Client: The target is a Bacteroidota protein containing a GIY-YIG catalytic domain, shown whole or in part: MHFVYIIYSQKVDQFYIGETEDIENRLLKHNTGFFKNSFTAKTNDWKLFFSISCYNRTQAQKIEKHIKKMKSRKYIQNLKKHPNISKKLLLKY

The starting nanobody, numbered sequentially like the target, is: DVQLQASGGGSVQAGGSLRLSCVASQNIDDFDFMGWYRQVPGSQRERVALIFLGQTIYAGSVEGRFTISRDNAKNSIYLQMNNLKPEDSAVYYCRATDGLPYWGQGTQVTVSS

The two are predicted to dock like this:
Amino acid sequence: MHFVYIIYSQKVDQFYIGETEDIENRLLKHNTGFFKNSFTAKTNDWKLFFSISCYNRTQAQKIEKHIKKMKSRKYIQNLKKHPNISKKLLLKY
Amino acid sequence: DVQLQASGGGSVQAGGSLRLSCVASQNIDDFDFMGWYRQVPGSQRERVALIFLGQTIYAGSVEGRFTISRDNAKNSIYLQMNNLKPEDSAVYYCRATDGLPYWGQGTQVTVSS
């Protein structure tokens, strides 16, 4: 099972989108500075905002790429607000 | 300061059931993840069950036999353990994550043949 995850930092008011097999461990790595040169290393207050359970890595990577390409805070907020959006993504990819 | 209190361990015959409880000192909606881990002597703790954003994940060895659940009104999560096997004998730990990990005290589960 693979996940697309979206995390949010209040300190920098930023969203980050990624994919992983282990969503709990990945969040801890973001908050402990494990990814030293990454965008997320700016702060240590990342919280889980939303996730999509994907069948495999390929599906997760395609959905992750789609969400990143939208470059839209409103789209990210709508993913959480409207379950049909992620359902359509799972059908499309 | 976050505190997690686990209870419900004990001894049971193979095929039996136990229900573990974990009470948090704060609103469990504040955590990103909550779950159960277990450890046998000489081994690392292994994740048994995880609950987050209305979703659940289980270790393959317990899937279909164990069920994690939450009760927000009681600030609690539970682990219903059915069809227990001797291999399930371990110390079980409750864990919560809110940017940082928090561990409960262990509760012993012993399954006799």
């Amino acid at each position: 099972m693979h996940f697309v995850y979206i995390i949010y930092s209040q300190k920098v008011d930023q969203f980050y989108i990624g994919e992983t097999e282990d969503i709990e461990n990945r969040l801890l790595k973001h908050n402990t500075g494990f990814f030293k040169n990454s965008f997320t290393a700016k702060t240590n207050d990342w919280k889980l905002f939303f996730s999509i359970s994907c069948y495999n890595r390929t599906q997760a990577q395609k959905i992750e790429k789609h969400i990143k390409k939208m470059k839209s805070r409103k789209y990210i907020q709508n993913l959480k607000k409207h379950p049909n959006i992620s359902k359509k993504l799972l059908l499309k990819y | 300061d976050v505190q997690l209190q686990a209870s419900g361990g004990g001894s049971v015959q193979a095929g039996g059931s136990l229900r573990l409880s974990c009470v948090a000192s704060q609103n469990i909606d504040d955590f990103d993840f909550m779950g159960w881990y277990r450890q046998v002597p000489g081994s690392q703790r292994e994740r048994v069950a995880l609950i987050f954003l209305g979703q659940t994940i289980y270790a393959g060895s317990v899937e279909g036999r164990f069920t994690i659940s939450r009760d927000n009104a009681k600030n609690s999560i539970y682990l219903q353990m059915n069809n227990l096997k001797p291999e399930d004998s371990a110390v079980y730990y409750c864990r919560a994550t809110d940017g940082l990990p928090y561990w409960g005290q262990g509760t012993q589960v012993t399954v006799s043949s």

Consultant: Every structure and binding effect here is predicted by computer, and none is measured.

Client: Say we put valine in place of Asp32 in the binder's CDR1. The aspartate touches target Leu27, forms a salt bridge with target Lys47 and hydrogen-bonds to the backbone of target Leu48. Gain, loss, or no real change?

Consultant: A large predicted loss, with no reliable binding pose. Valine's nonpolar side chain probably cannot satisfy the target's backbone.

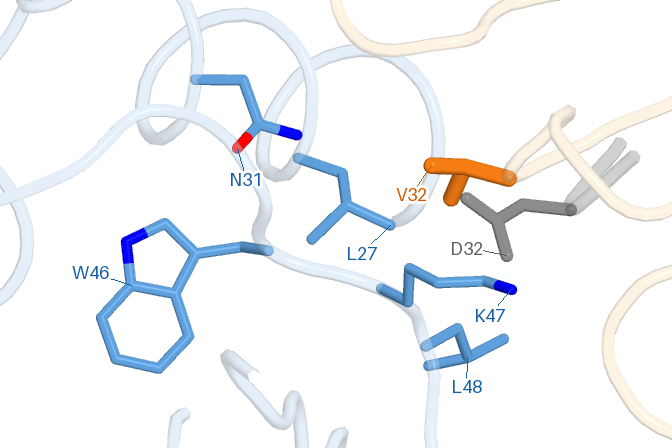
Valine in place of Asp32 near target Leu27, Lys47 and Leu48, with the old side chain gray, the new orange and the target blue. Throughout, dashed lines are the polar contacts of just the one model drawn; the text goes by what most predictions agree on, which may be fewer bonds.

Client: Judge asparagine in place of CDR3's Pro101, which grazes target Leu28. Does binding drop?

Consultant: Yes, sharply in the prediction, and the pose becomes uncertain. So faint a contact hardly explains that; proline may hold the loop in shape.

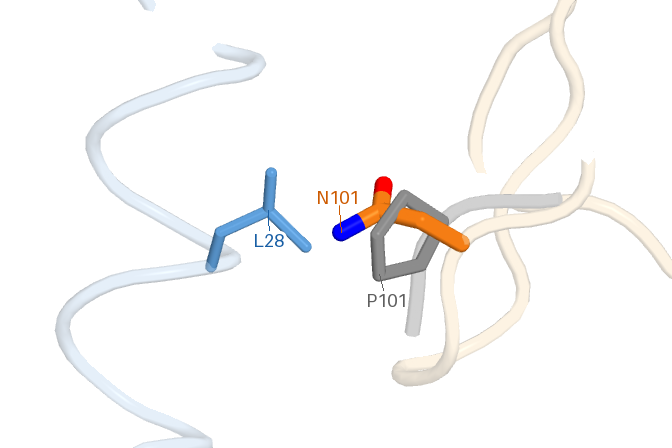
Asparagine in place of Pro101 near target Leu28, overlaid on the earlier pose.

Client: What's the outcome of tryptophan in place of Asp30 with leucine in place of Gln55? Asp30's backbone hydrogen-bonds to target Lys47, and Gln55, in CDR2, bonds to target Ser51 and Ser53.

Consultant: A large predicted reduction, without a dependable pose. Leucine cannot bond to those serines, but this trial cannot separate the substitutions.

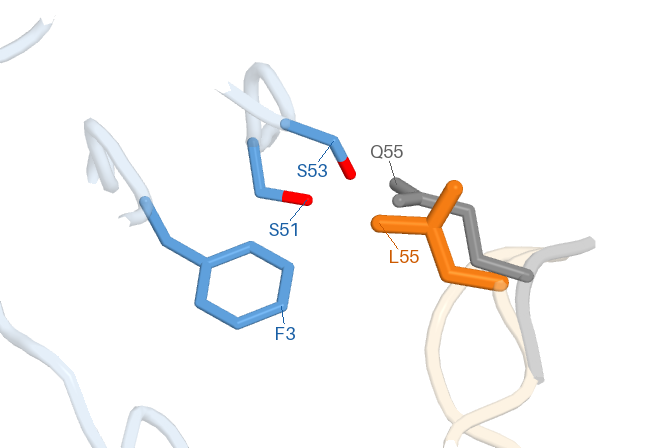
Leucine in place of Gln55 near target Phe3, Ser51 and Ser53, overlaid on the earlier pose.

Client: What happens to affinity with alanine in place of CDR2's Leu50, which rests against target Glu24?

Consultant: Predicted affinity falls steeply, and no convincing complex forms. Alanine is probably too short to cover the glutamate's carbon chain.

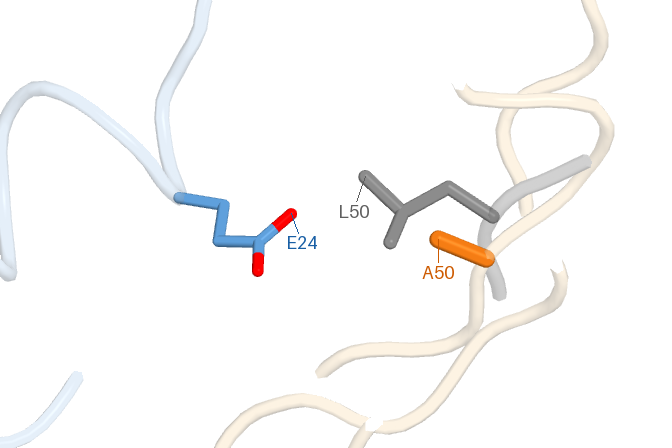
Alanine in place of Leu50 beside target Glu24.

Client: Say we engineer only tryptophan in place of Asp30, whose backbone bonds to target Lys47. Gain, loss, or no real change?

Consultant: No real predicted change, so the baseline stays. The bond survives, presumably because it needs no particular side chain. That points to Leu55 as the trouble in the earlier pair.

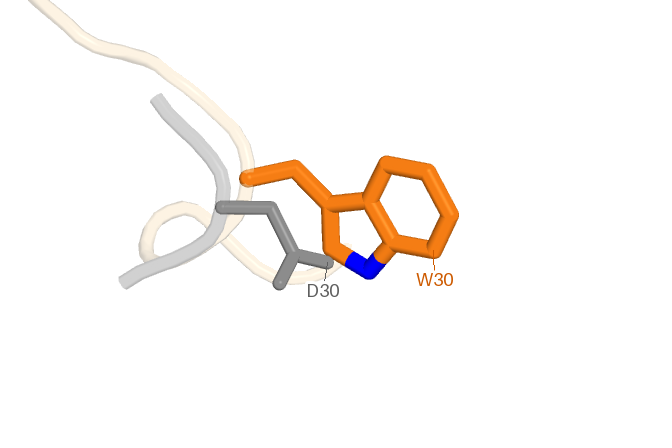
Tryptophan in place of Asp30, with no target residue close enough to draw.

Client: Judge arginine in place of Leu50 with glycine in place of CDR3's Arg95. The leucine packs against target Glu24, and Arg95 forms a salt bridge with it. Does binding drop?

Consultant: Yes, modelled binding drops heavily, leaving no trustworthy pose. The relocated charge apparently cannot replace those contacts, though either substitution could be responsible.

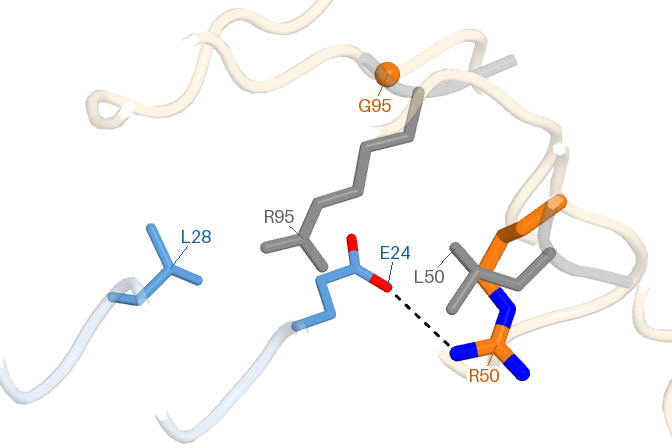
Arginine in place of Leu50 and glycine in place of Arg95, near target Glu24 and Leu28.

Client: What's the outcome of asparagine in place of CDR3's Thr97, which hydrogen-bonds to target Glu24 and packs against target Leu28?

Consultant: A large computed reduction, with no settled pose. Asparagine lacks threonine's methyl group and is probably too polar beside the leucine.

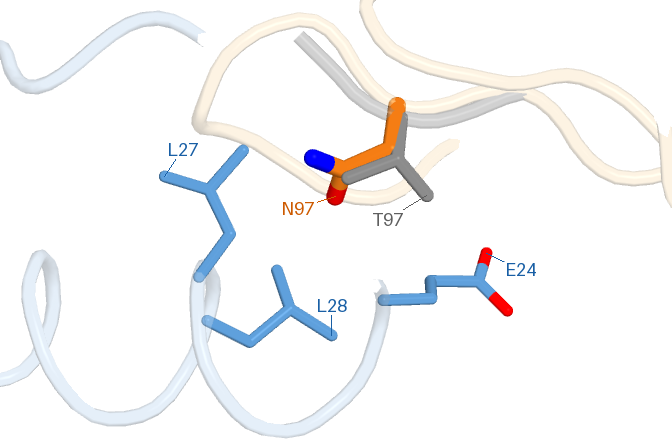
Asparagine in place of Thr97 near target Glu24, Leu27 and Leu28, overlaid on the earlier pose.

Client: What happens with histidine in place of CDR1's Phe33, which nestles among target Ile23, Glu24, Leu27 and Leu48?

Consultant: Predicted affinity falls a long way, and the pose is unreliable. A polar ring likely suits this largely hydrophobic patch poorly.

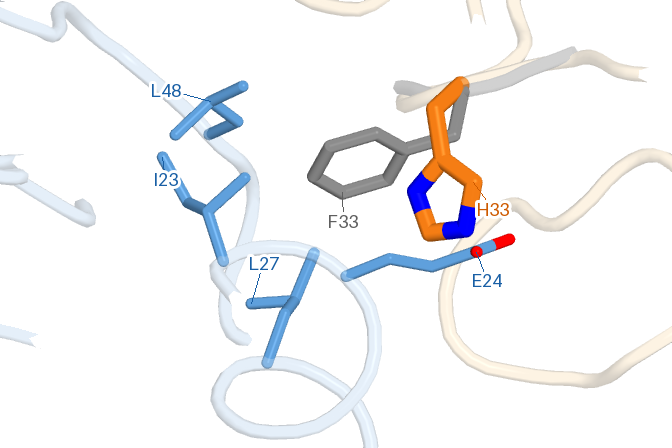
Histidine in place of Phe33 among target Ile23, Glu24, Leu27 and Leu48, overlaid on the earlier pose.

Client: Say we put isoleucine in place of CDR2's Leu53, which lies against target Leu48 and Phe50. Gain, loss, or no real change?

Consultant: No real predicted change, and it isn't kept. Isoleucine touches target Leu48 and Phe49, seemingly an even trade, while binder Gln55 loses its bond to target Ser53.

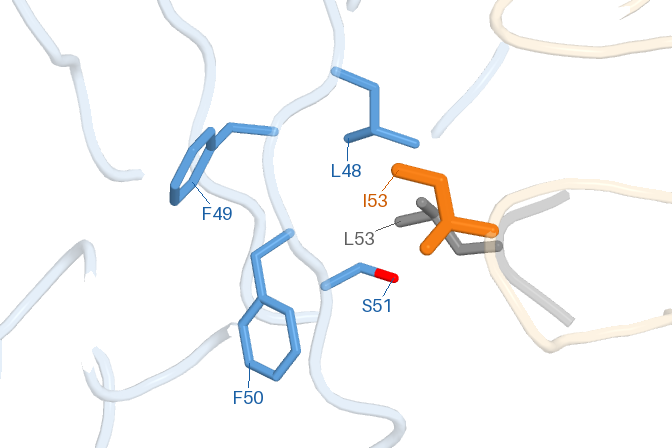
Isoleucine in place of Leu53 near target Leu48, Phe49 and Phe50.

Client: Judge alanine in place of CDR3's Gly99, which brushes target Leu28 and Asn31. Does binding drop?

Consultant: No, predicted binding climbs, and this becomes the baseline. Alanine adds faint contacts with target Asn44 and Trp46. Its methyl may fill a little space or stiffen the loop.

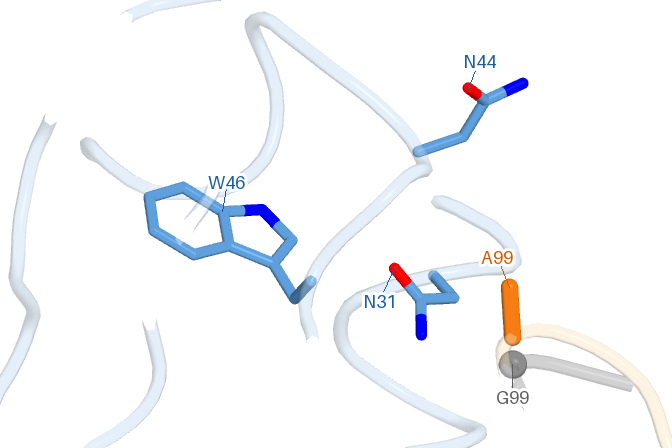
Alanine in place of Gly99 near target Asn31, Asn44 and Trp46.

Client: What's the outcome of isoleucine in place of Thr97, which touches target Glu24 and Leu28 and hydrogen-bonds to the glutamate?

Consultant: A predicted improvement, which joins Ala99 in the baseline. Isoleucine gives up that bond but keeps the packing, and binder Ala99 gains a backbone bond to target Asn31. Nonpolar contact seems worth more here than the hydroxyl.

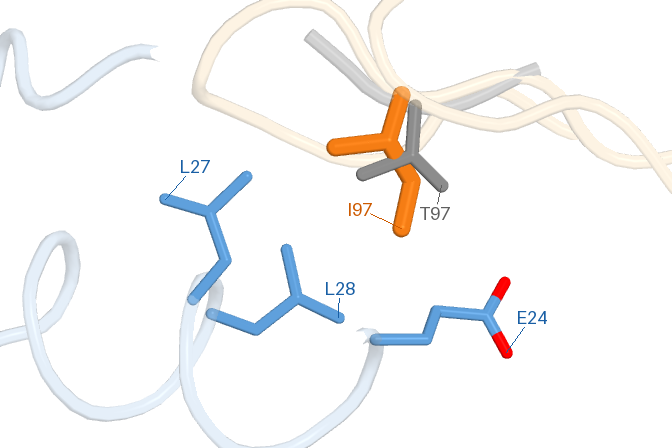
Isoleucine in place of Thr97 near target Glu24, Leu27 and Leu28.

Client: What happens with tryptophan in place of CDR2's Phe52 plus isoleucine in place of Leu53? Phe52 now touches target Phe3 and Ile23, and Leu53 meets target Leu48, Phe50 and Ser51.

Consultant: Predicted affinity rises, and both carry forward. Tryptophan keeps the old contacts, reaches target Leu48 and hydrogen-bonds to target Ser51, which binder Gln55 releases. Ile53 makes no lasting contact and was neutral alone earlier, so the larger ring probably supplies the gain.

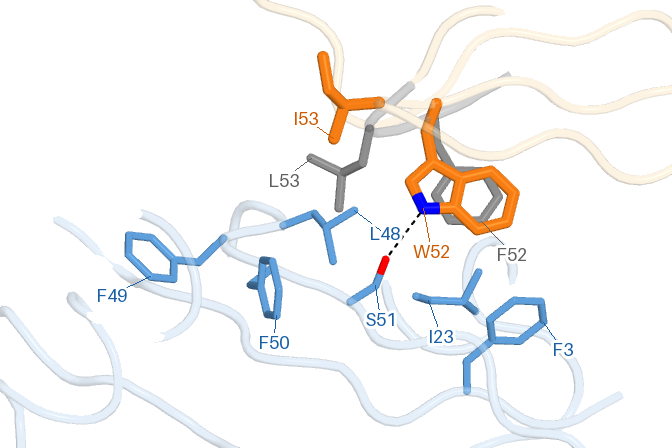
Tryptophan in place of Phe52 and isoleucine in place of Leu53, near target Phe3, Ile23, Leu48 and Ser51.

Client: Say we engineer tyrosine in place of Phe33 and methionine in place of Pro101. Phe33 contacts target Ile23, Glu24, Leu27 and Leu48, while Pro101 now packs against target Leu28. Gain, loss, or no real change?

Consultant: A large predicted loss, with no credible pose. A buried hydroxyl or a loosened loop could each explain it.

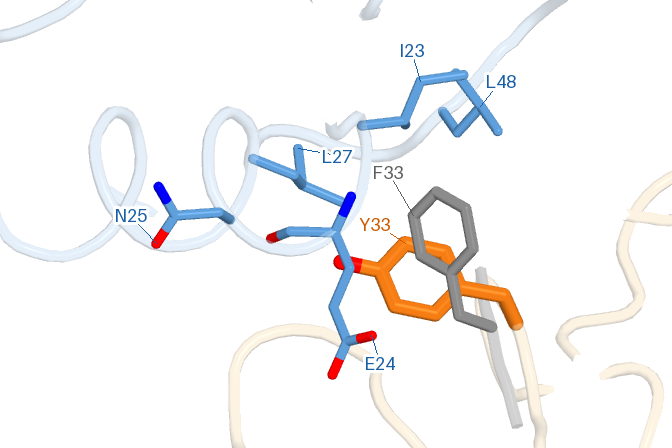
Tyrosine in place of Phe33 among target Ile23, Glu24, Leu27 and Leu48.

Client: Judge isoleucine in place of CDR1's Met34, which has no persistent target contact. Does binding drop?

Consultant: Yes, markedly in the prediction. Isoleucine also stays off the target, but binder Arg95 loses its salt bridge to target Glu24, while binder Arg47 packs against that glutamate. Altered packing inside the nanobody may shift its binding face.

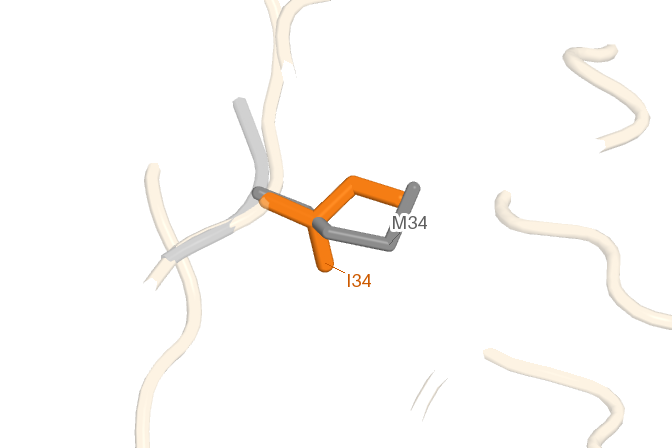
Isoleucine in place of Met34, with no target residue near enough to show.

Client: What's the outcome of threonine in place of Ile97, which packs against target Glu24 and Leu28?

Consultant: A large predicted reduction. The hydrogen bond to Glu24 returns, but binder Asp98 loses a salt bridge with target Lys47. Isoleucine's extra nonpolar bulk may seat the loop better.

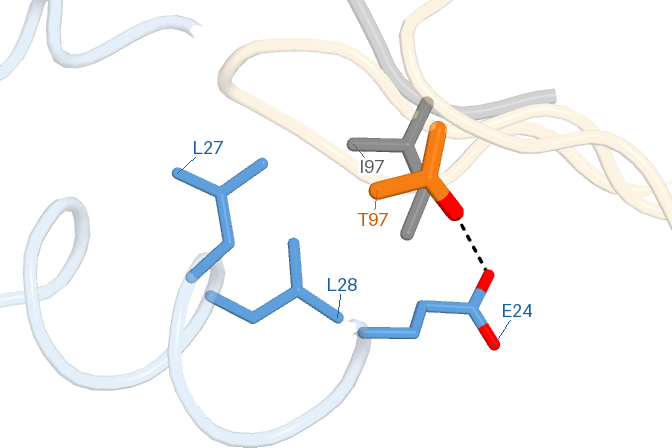
Threonine in place of Ile97 near target Glu24, Leu27 and Leu28.

Client: What happens with tyrosine in place of Ile97 and arginine in place of Leu100? Ile97 meets target Glu24 and Leu28, and Leu100 skims target Leu28, Asn31 and Thr32.

Consultant: Computed affinity falls sharply. Tyrosine bonds to target Asn31 and the backbone of target Leu27 and Leu28, while arginine finds no stable partner. Binder Ala99 and Pro101 lose their holds on Asn31 and Leu28, respectively, suggesting that one or both substitutions displace CDR3.

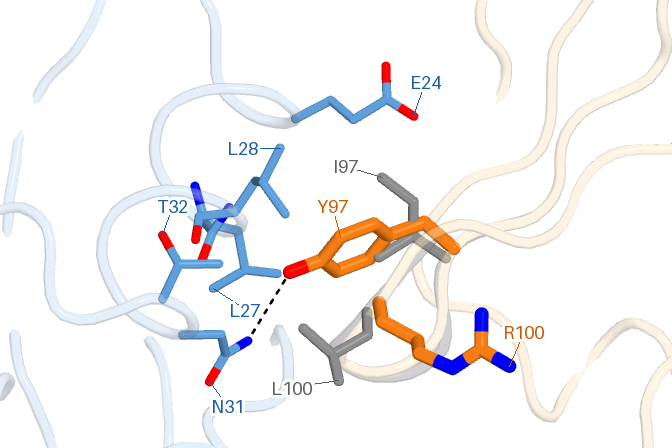
Tyrosine in place of Ile97 and arginine in place of Leu100, near target Leu27, Leu28 and Asn31.

Client: Say we put asparagine in place of Leu50, which leans on target Glu24. Gain, loss, or no real change?

Consultant: A large predicted loss, although asparagine still touches Glu24 and adds a hydrogen bond. The glutamate already has polar partners, so nonpolar cover probably serves it better.

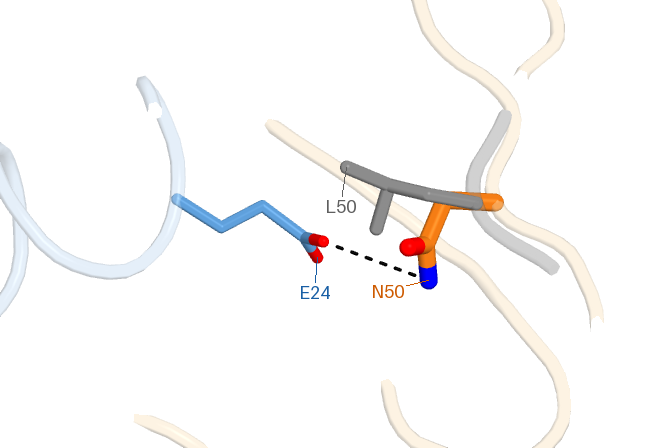
Asparagine in place of Leu50 beside target Glu24.

Client: Judge serine in place of Asp32, which touches target Leu27, pairs with target Lys47 and bonds to target Leu48's backbone. Does binding drop?

Consultant: No, predicted binding holds steady, and the baseline stands. Serine keeps the Leu48 bond, while binder residues 30, 32 and 98 all lose their links to Lys47. Set beside valine's result, this suggests the bond matters more than the charge.

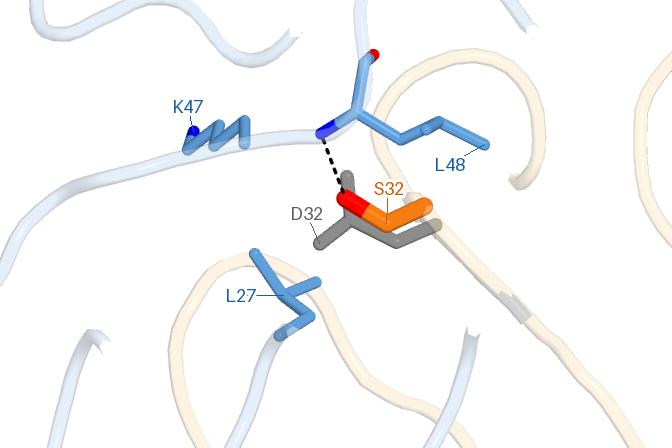
Serine in place of Asp32 near target Leu27, Lys47 and Leu48.

Client: Which design is best overall?

Consultant: The one carrying Trp52, Ile53, Ile97 and Ala99, predicted to bind far better than the start, with a confidently modelled interface: DVQLQASGGGSVQAGGSLRLSCVASQNIDDFDFMGWYRQVPGSQRERVALIWIGQTIYAGSVEGRFTISRDNAKNSIYLQMNNLKPEDSAVYYCRAIDALPYWGQGTQVTVSS

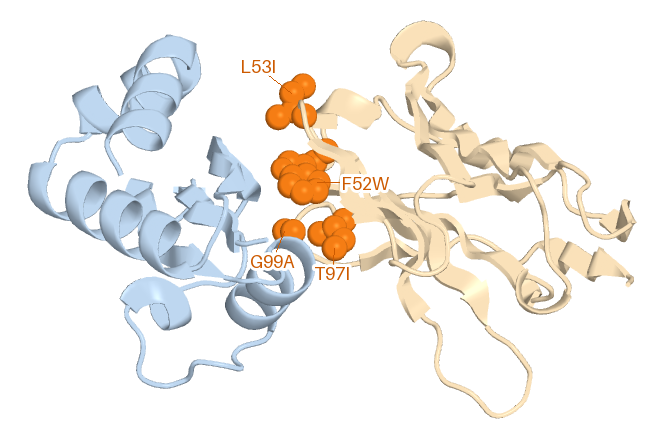
The final complex, with the target pale blue, the binder pale orange and the changed side chains as orange spheres.

Client: What does this target want from a binder?

Consultant: The predictions favor hydrophobic rings over target Phe3, Ile23, Leu27 and Leu48, supplied by binder Phe33 and Trp52, with the tryptophan also bonding to target Ser51. Around target Glu24, they favor keeping the binder's polar partners, Tyr37, Arg47 and Arg95, flanked by nonpolar Leu50 and Ile97. Near target Leu28 and Asn31, they favor Pro101 and a small Ala99. Binder position 32 appears to need a hydrogen-bonding side chain for target Leu48's backbone, while positions 30 and 53 tolerate the substitutions tried.

They argue against polar replacements at binder positions 33, 50 and 97, shrinking Leu50, and disturbing Met34 or Pro101. An added hydrogen bond is not predicted to pay where it costs good nonpolar packing.